Side-chain edits in a minibinder against an Enterococcaceae nucleotidyltransferase

The target is a nucleotidyltransferase family protein from Enterococcaceae, possibly a single domain of it, with the sequence: MTEEEIKELLLENEQLVDLFKIIEQLALSDCWLCAGTIRNFIWNHLSGRTGMDHLNDVDVIFFDPAPSYEETVNLETQLKEEHPEFRWELKNERNMHLHNPKTAPYEDCYDAVSKFPETCTAIAVRMEKGKLELMAPHGVDDLVNFVVRPTPHFMEHDARKKIYQERVSKKQWQKIWPQLTVKEVEKQSGGLL

The starting design is a 63-residue minibinder with the sequence: GVTVEDLYEVLEELRDEISDKSFDGQFFSKEEILKELSIDEARKKIIDIARIYGLSYLLKNIE

In silico complex, binder last:
Amino acid sequence: MTEEEIKELLLENEQLVDLFKIIEQLALSDCWLCAGTIRNFIWNHLSGRTGMDHLNDVDVIFFDPAPSYEETVNLETQLKEEHPEFRWELKNERNMHLHNPKTAPYEDCYDAVSKFPETCTAIAVRMEKGKLELMAPHGVDDLVNFVVRPTPHFMEHDARKKIYQERVSKKQWQKIWPQLTVKEVEKQSGGLL
Amino acid sequence: GVTVEDLYEVLEELRDEISDKSFDGQFFSKEEILKELSIDEARKKIIDIARIYGLSYLLKNIE
């Protein structure tokens, strides 16, 4: 499945198209639907499941050097109130480097997405004037082949490797998608990714 | 002043709340914050994380 085929598939789902429109109407700078929302939809579809099955989380990122934390939290709260069927997470990536050890502030959402924990999670889309854009800094091959592997950023430091390992252990994705191959991370000399 | 134990208590409460509300529940290395940063650096990072998630009410005496 290519990036173009992924975009075509996402546009065929009316619930996702509605989400794209809601997110576009926020009028936030460098704003994308990303991560688990897209990853889980694609895994569901390729597994013969309903694409929105187990898909309540809506992960939205944007990049703005100026707004307060409180302004972002208030907007997230408004989304939750207006569209309570979803668990909204709205994050300004200007501030999200704090989630990852030894990580410098991001320059934009492309930079932030390139440094997500897994390559299959490092995917984002946005609607702009009726056209869907897709961003996948590490390509889509891991996603479409059911491979869970850390991004290069998470392989560069032991503390980030540990976060990847704890995250994949806790998520238990193989209970939903048993065909997943989850790559283990070992010490740097042990044939790691 | 703010102690390492004060920071530990707040960080554990933040982790519990974020784990219940966030899509991932995973964030920053606990070891980095509690063992590798100065108390002032750790305090600032914990405060910023709480504000990102709208959890400033958990900051108690460290804010």
């Amino acid at each position: 499945m290519t990036e173009e085929e992924i975009k075509e598939l996402l546009l065929e789902n009316e619930q996702l198209v509605d989400l794209f429109k809601i997110i576009e109407q926020l009028a936030l700078s460098d704003c994308w639907l990303c991560a688990g929302t897209i990853r889980n939809f694609i895994w569901n579809h390729l597994s013969g499941r309903t694409g929105m099955d187990h898909l309540n989380d809506v992960d939205v990122i944007f990049f703005d050097p100026a707004p307060s934390y409180e302004e972002t939290v208030n907007l997230e709260t408004q989304l939750k109130e207006e569209h309570p069927e979803f668990r909204w997470e709205l994050k300004n990536e200007r501030n999200m480097h704090l989630h990852n050890p030894k990580t410098a502030p991001y320059e934009d959402c492309y930079d932030a997405v390139s440094k997500f924990p897994e390559t299959c999670t490092a995917i984002a889309v946005r609607m702009e004037k009726g056209k869907l854009e897709l961003m996948a800094p590490h390509g889509v091959d891991d996603l479409v082949n059911f491979v869970v592997r850390p991004t290069p950023h998470f392989m560069e430091h032991d503390a980030r490797k540990k976060i990847y390992q704890e995250r994949v252990s806790k998520k238990q994705w193989q209970k939903i998608w048993p065909q997943l191959t989850v790559k283990e991370v070992e010490k740097q000399s042990g044939g790691l990714l | 002043g703010v102690t390492v134990e004060d920071l530990y208590e707040v960080l554990e409460e933040l982790r519990d709340e974020i784990s219940d509300k966030s899509f991932d529940g995973q964030f920053f290395s606990k070891e980095e914050i509690l063992k590798e940063l100065s108390i002032d650096e750790a305090r600032k990072k914990i405060i910023d994380i709480a504000r990102i998630y709208g959890l400033s009410y958990l900051l108690k005496n460290i804010e």

The binder meets the site in two main ways. Its third helix lies against the target's Tyr69, Glu70, Lys91, Asn95, Met96, Leu98 and His99. The long loop after its first helix reaches a largely charged surface that includes the target's Asp57, Glu89, Arg167 and Lys171. Between these two elements, its second helix touches the target's Pro101 and Lys102. All structures and binding effects described here are computed, and none has been measured.

1. The mutant D24T+F27Y+F28H+I52R is predicted to bind far worse than the starting design, and no reliable complex emerges for it. The edits remove the binder's Asp24, which forms a salt bridge with the target's Arg167, and alter both phenylalanines resting on the target's His99. They also put a charge in place of Ile52, which sits among the target's Tyr69, Lys91, Asn95 and Met96. Any of these could be responsible, and the starting design is retained.

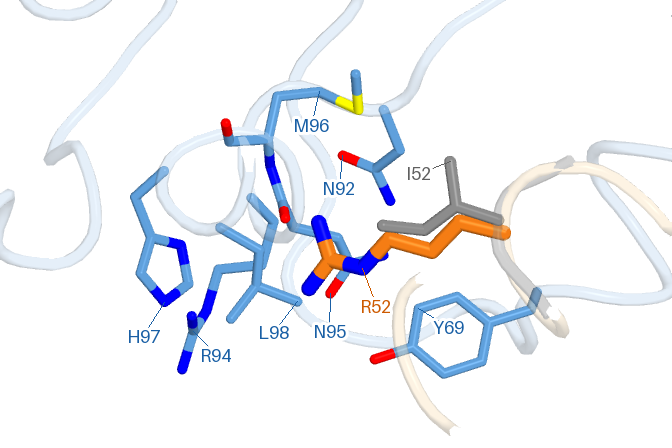
The I52R edit, laid onto the earlier design's pose near the target's Tyr69, Asn95, Met96 and Leu98, with the old side chain gray, the new one orange and target residues blue. Only one of the repeated predictions is pictured each time, with dashes for its possible hydrogen bonds; the discussion ignores those that don't recur across predictions.

2. I52F alone comes out far behind in the prediction, again without a dependable pose. Phenylalanine keeps this third-helix position hydrophobic but replaces a compact, branched side chain with a broad, rigid ring. The space beside the target's Tyr69 and Met96 therefore seems to select for shape as well as nonpolar character.

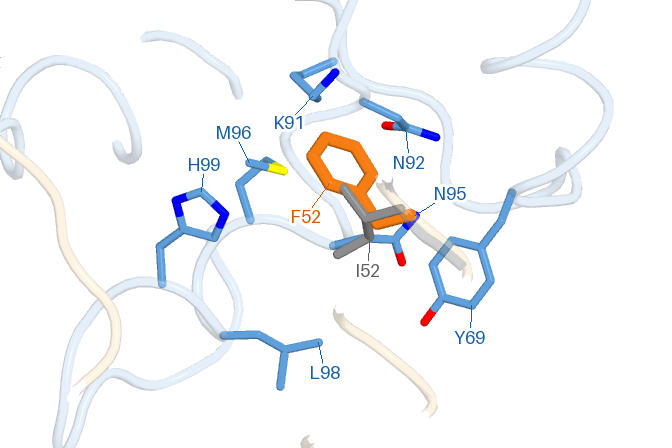
The I52F edit, laid onto the earlier design's pose among the target's Tyr69, Lys91, Asn95 and Met96.

3. D48S leaves predicted binding about the same and is not kept. On the binder's third helix, Asp48 hydrogen-bonds to the target's Tyr69 and lies against Leu98, whereas the shorter serine only grazes Leu98. The hydrogen bond apparently adds little, perhaps because water can satisfy both partners equally well.

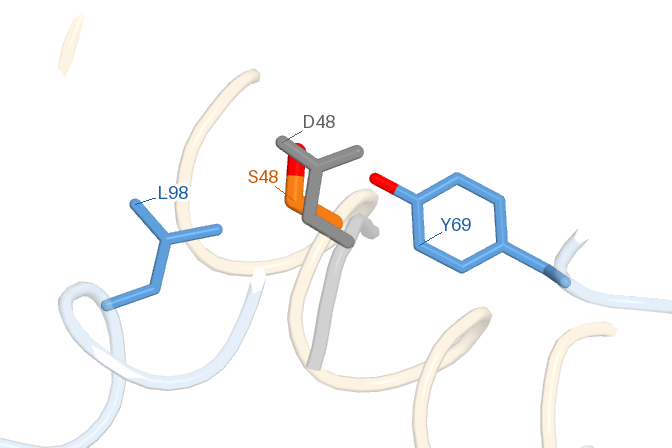
The D48S edit beside the target's Tyr69 and Leu98.

4. Y53T is expected to hurt severely, and the mutant cannot be placed on the target with any certainty. The binder's Tyr53, also on the third helix, lies against the target's Lys91 and His99 and hydrogen-bonds to the latter. Threonine retains a hydroxyl but probably lacks the reach and the flat surface needed to span these residues.

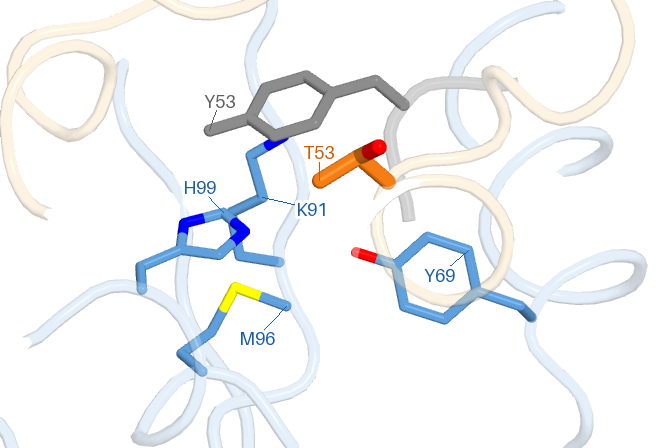
The Y53T edit with the target's Lys91, Met96 and His99.

5. With F23L, the prediction is essentially unchanged, and the edit is set aside. In the binder's loop, Phe23 rests on the target's Asp57 and Glu89 and makes backbone hydrogen bonds to Glu89 and Lys171. Leucine keeps only a faint contact with Lys171. A ring may simply gain little from such acidic neighbours.

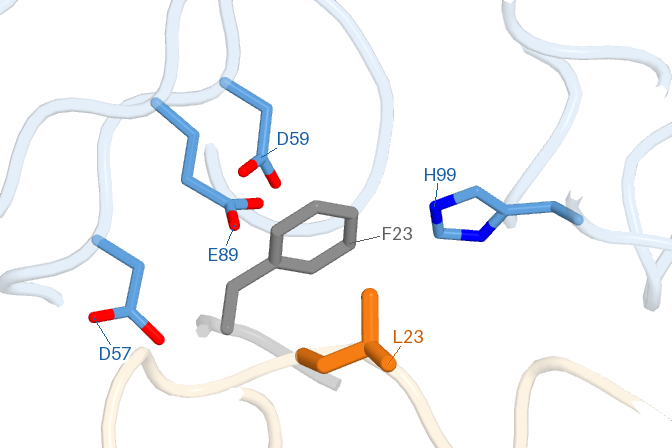
The F23L edit near the target's Asp57, Asp59 and Glu89.

6. E32F comes out level with the starting design in the prediction and is not adopted. The binder's Glu32, on the second helix, touches the target's Pro101, and phenylalanine extends that contact to Ala159. The loop also picks up contacts with the target's Gly36, Met96 and Ile163. However, the binder's Glu36 loses its salt bridge to the target's Lys102 and its Lys45 leaves Leu98, so gains and losses may cancel.

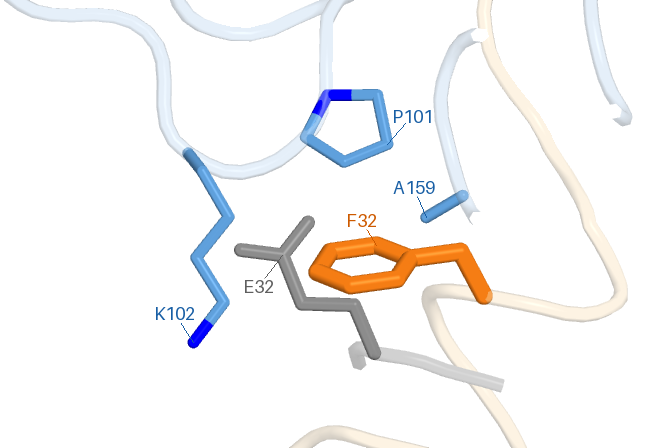
The E32F edit with the target's Pro101, Lys102 and Ala159.

7. Much weaker binding is predicted for K21P+S22P+E36R+K45Y, which yields no convincing complex. The binder's Lys21 and Ser22 hydrogen-bond to the target's Arg87 and Glu89, and consecutive prolines would constrain this junction of helix and loop. E36R reverses the charge facing the target's Lys102, while K45Y brings a large ring to its Leu98. The four effects cannot be separated.

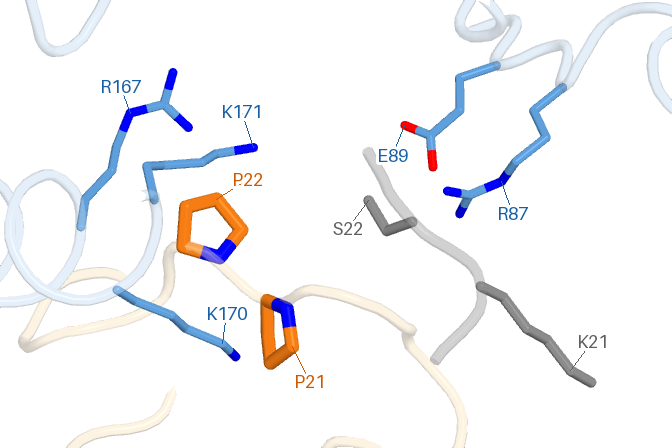
The S22P and K21P edits, laid onto the earlier design's pose near the target's Arg87, Glu89 and Lys171.

8. K45L is predicted to bind better and becomes the best design so far. Both residues contact the target's Leu98 from the third helix, but leucine offers a wholly nonpolar surface, which plausibly suits that partner better. The pose also shifts. The binder's Phe23 reaches the target's Cys34, its Phe28 reaches Pro101, and its Glu32 trades Pro101 for a salt bridge with Lys162. Some of the benefit may come from this repositioning.

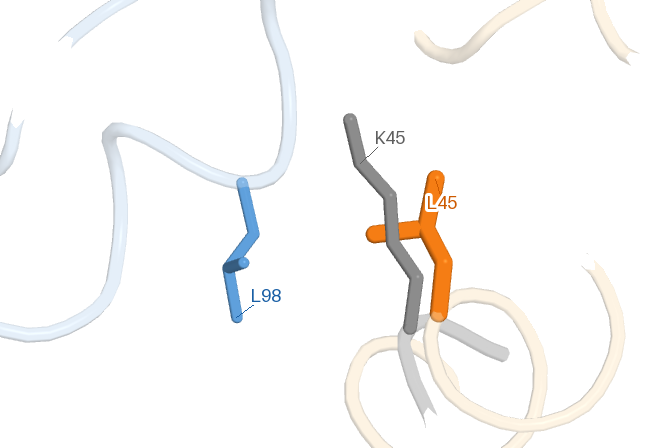
The K45L edit against the target's Leu98.

9. Added to that design, D20K+F23S+Q26Y+S29I comes out ahead in the prediction, and all four edits are carried forward. The pose moves again. The binder's Phe23, by now lodged among the target's Cys34, Asp59, Ile61, Glu89 and Lys91, gives way to a serine that hydrogen-bonds to Asp57. Ile29 meets the target's His99, where the former serine had no lasting partner. Tyr26 only brushes the target's Lys170, whereas glutamine lay against Arg167, and position 20 has no stable contact before or after. The new polar and nonpolar pairings both look suitable, but no single edit can be credited.

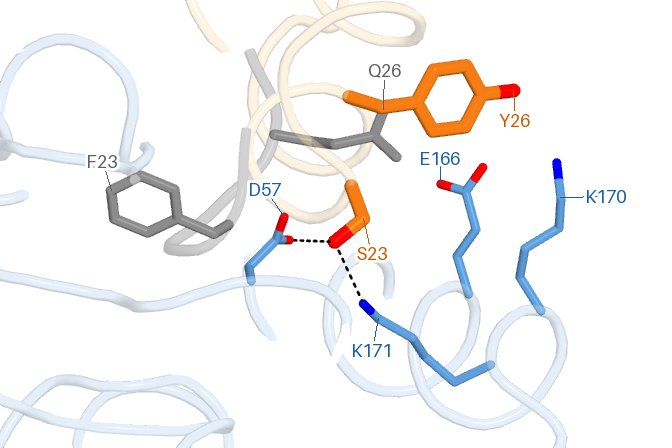
The F23S and Q26Y edits, with the old binder laid onto the new pose, near the target's Asp57, Glu166, Lys170 and Lys171.

10. F27L is predicted to bind worse than the best design so far and is dropped. In the current pose, the binder's Phe27 covers the target's Glu166, Arg167 and Lys170, whose long side chains offer nonpolar stems to a ring. Leucine leaves this helix and scarcely reaches the target's His99, and the binder's Phe28 loses contact with Asn100, Pro117 and Phe154. In this setting, the ring appears to help seat the loop.

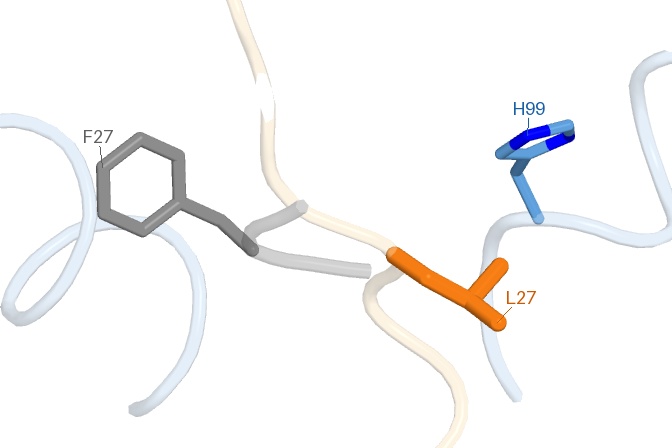
The F27L edit, with the old binder laid onto the new pose, beside the target's His99.

11. The mutant I29P+E32Y+R51H+Y53L falls far behind in the prediction, and its placement is too uncertain to interpret. It replaces the binder's Ile29, which touches the target's His99, and Glu32, now beside Ala159. It also removes Arg51, which lies on the target's Tyr69 and pairs with Glu70, and Tyr53, with its hydrogen bond to His99. Given mutant 4, losing the tyrosine is a plausible cause, though not one isolated here.

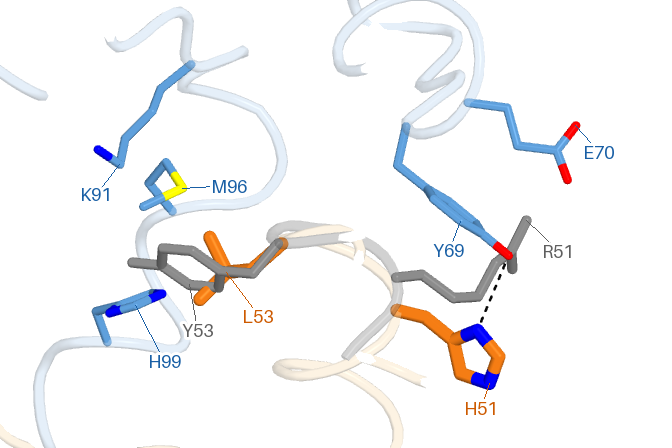
The Y53L and R51H edits with the target's Tyr69, Glu70, Lys91 and His99.

12. K21R+F27L+K30P+S38T is expected to help, and it becomes the best design so far. Pro30 exchanges the lysine's salt bridge with the target's Glu166 for nonpolar contact with Ala159 and Ile163. Arg21 gains a backbone hydrogen bond to the target's Arg87, despite approaching the like charge of Lys80, while position 38 stays free of persistent contacts. The binder's Asp24 gives up its salt bridge with the target's Lys171 and forms one with Arg39. Leu27 again makes only slight contact with the target's His99. Since F27L alone is unfavourable, the accompanying edits presumably offset its cost or change the loop so that it matters less.

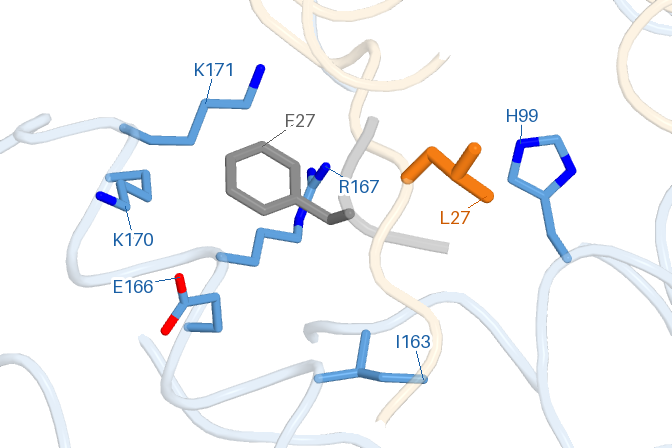
The F27L edit with the target's His99, Glu166, Arg167 and Lys170.

13. For R21D+I33R+D48I+Y53H, the prediction is far worse binding, and none of the edits is kept. The binder's His53 preserves the hydrogen bond to the target's His99 but no longer lies against it or Lys91. Ile48 retains the target's Tyr69 and loses Leu98, and Asp21 hardly reaches Arg87. Arg33 hydrogen-bonds to the backbone of the target's Leu98 and still touches Pro101, but gives up the isoleucine's contact with Ala159. The binder's Tyr26 also leaves the target's Glu166 and Lys170. Lost packing may explain the result, although the blame cannot be assigned to one edit.

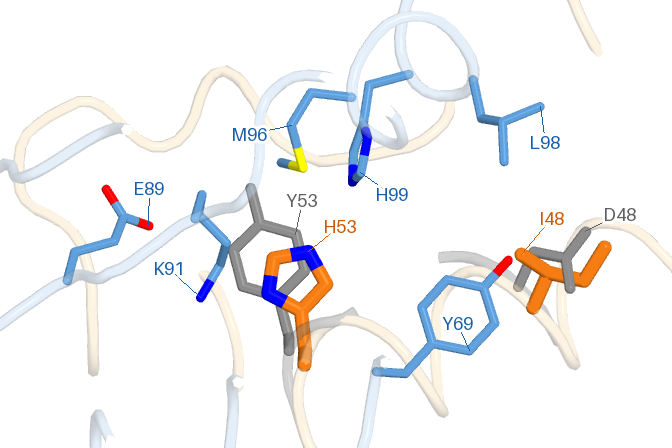
The Y53H and D48I edits with the target's Tyr69, Lys91, Leu98 and His99.

14. P30Q comes out behind in the prediction, so proline stays. Glutamine hydrogen-bonds to the target's Glu166 but abandons Ala159 and Ile163, and the binder's Phe28 slips away from Lys162 and Glu166. This small nonpolar patch seems to suit a compact ring better than a long polar side chain, and proline may also hold the loop in a useful shape.

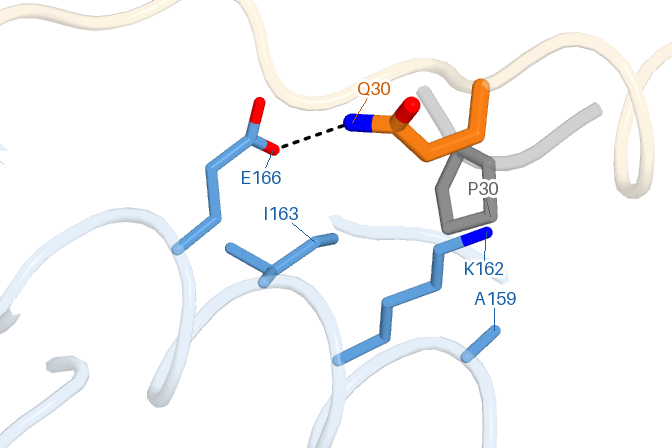
The P30Q edit with the target's Ala159, Ile163 and Glu166.

15. Restoring the original glutamine with Y26Q is expected to hurt, and the edit is discarded. In the best design so far, the binder's Tyr26 lies across the target's Glu166, Arg167 and Lys170, the surface once covered by Phe27. Glutamine makes only a glancing contact with the target's Lys171. Together with mutant 10, this suggests that the helix favours an aromatic cover, which either loop position can supply.

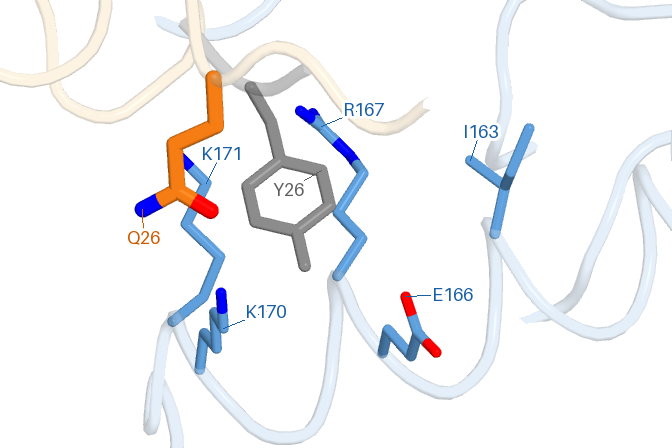
The Y26Q edit with the target's Glu166, Arg167, Lys170 and Lys171.

16. G25K is predicted to bind better and is kept. The binder's Gly25 offers only a backbone hydrogen bond to the target's Lys171. Lysine preserves that bond, lies along the target's Glu89 and forms a salt bridge with it, so charge complementarity is a likely source of the gain. The binder's Leu27 also settles against the target's His99, and its Ile33 reaches Lys102.

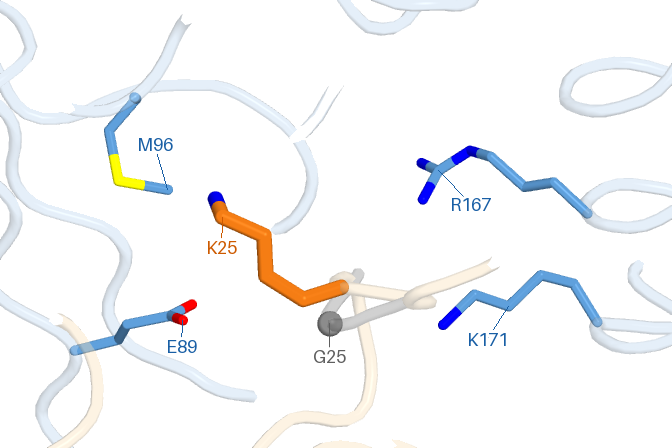
The G25K edit with the target's Glu89, Arg167 and Lys171.

Mutant 16 is the best design overall, with a confidently modelled interface and far better predicted binding than the starting design. It carries D20K+K21R+F23S+G25K+Q26Y+F27L+S29I+K30P+S38T+K45L, giving the sequence: GVTVEDLYEVLEELRDEISKRSSDKYLFIPEEILKELTIDEARKLIIDIARIYGLSYLLKNIE

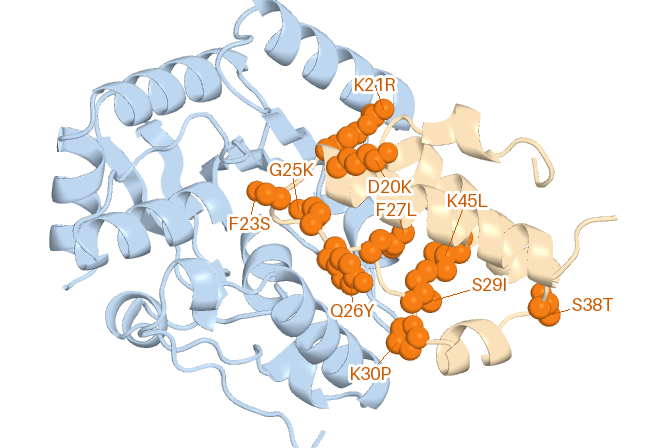
The whole final complex, with the target pale blue, the binder pale orange and the side chains that differ from the start as orange spheres.

On the binder's third helix, the predictions favour isoleucine at 52, fitted among the target's Tyr69, Lys91, Asn95 and Met96, and tyrosine at 53, against Lys91 and His99. They also prefer leucine to lysine at 45, facing the target's Leu98. In the loop, they favour a positive side chain at 25 for the target's Glu89, an aromatic ring over its Glu166, Arg167 and Lys170, and proline at 30 against its Ala159 and Ile163. The binder's Asp24, Glu36 and Arg51 complement the target's Arg39 and Arg167, Lys102 and Glu70, respectively, although none is tested alone. Positions 23, 32 and 48 each tolerate a single substitution in the starting design.

The predictions argue against enlarging position 52, shortening position 53, leaving the target's Glu166 to Lys170 stretch without a ring, or trading the nonpolar contact at position 30 for a hydrogen bond.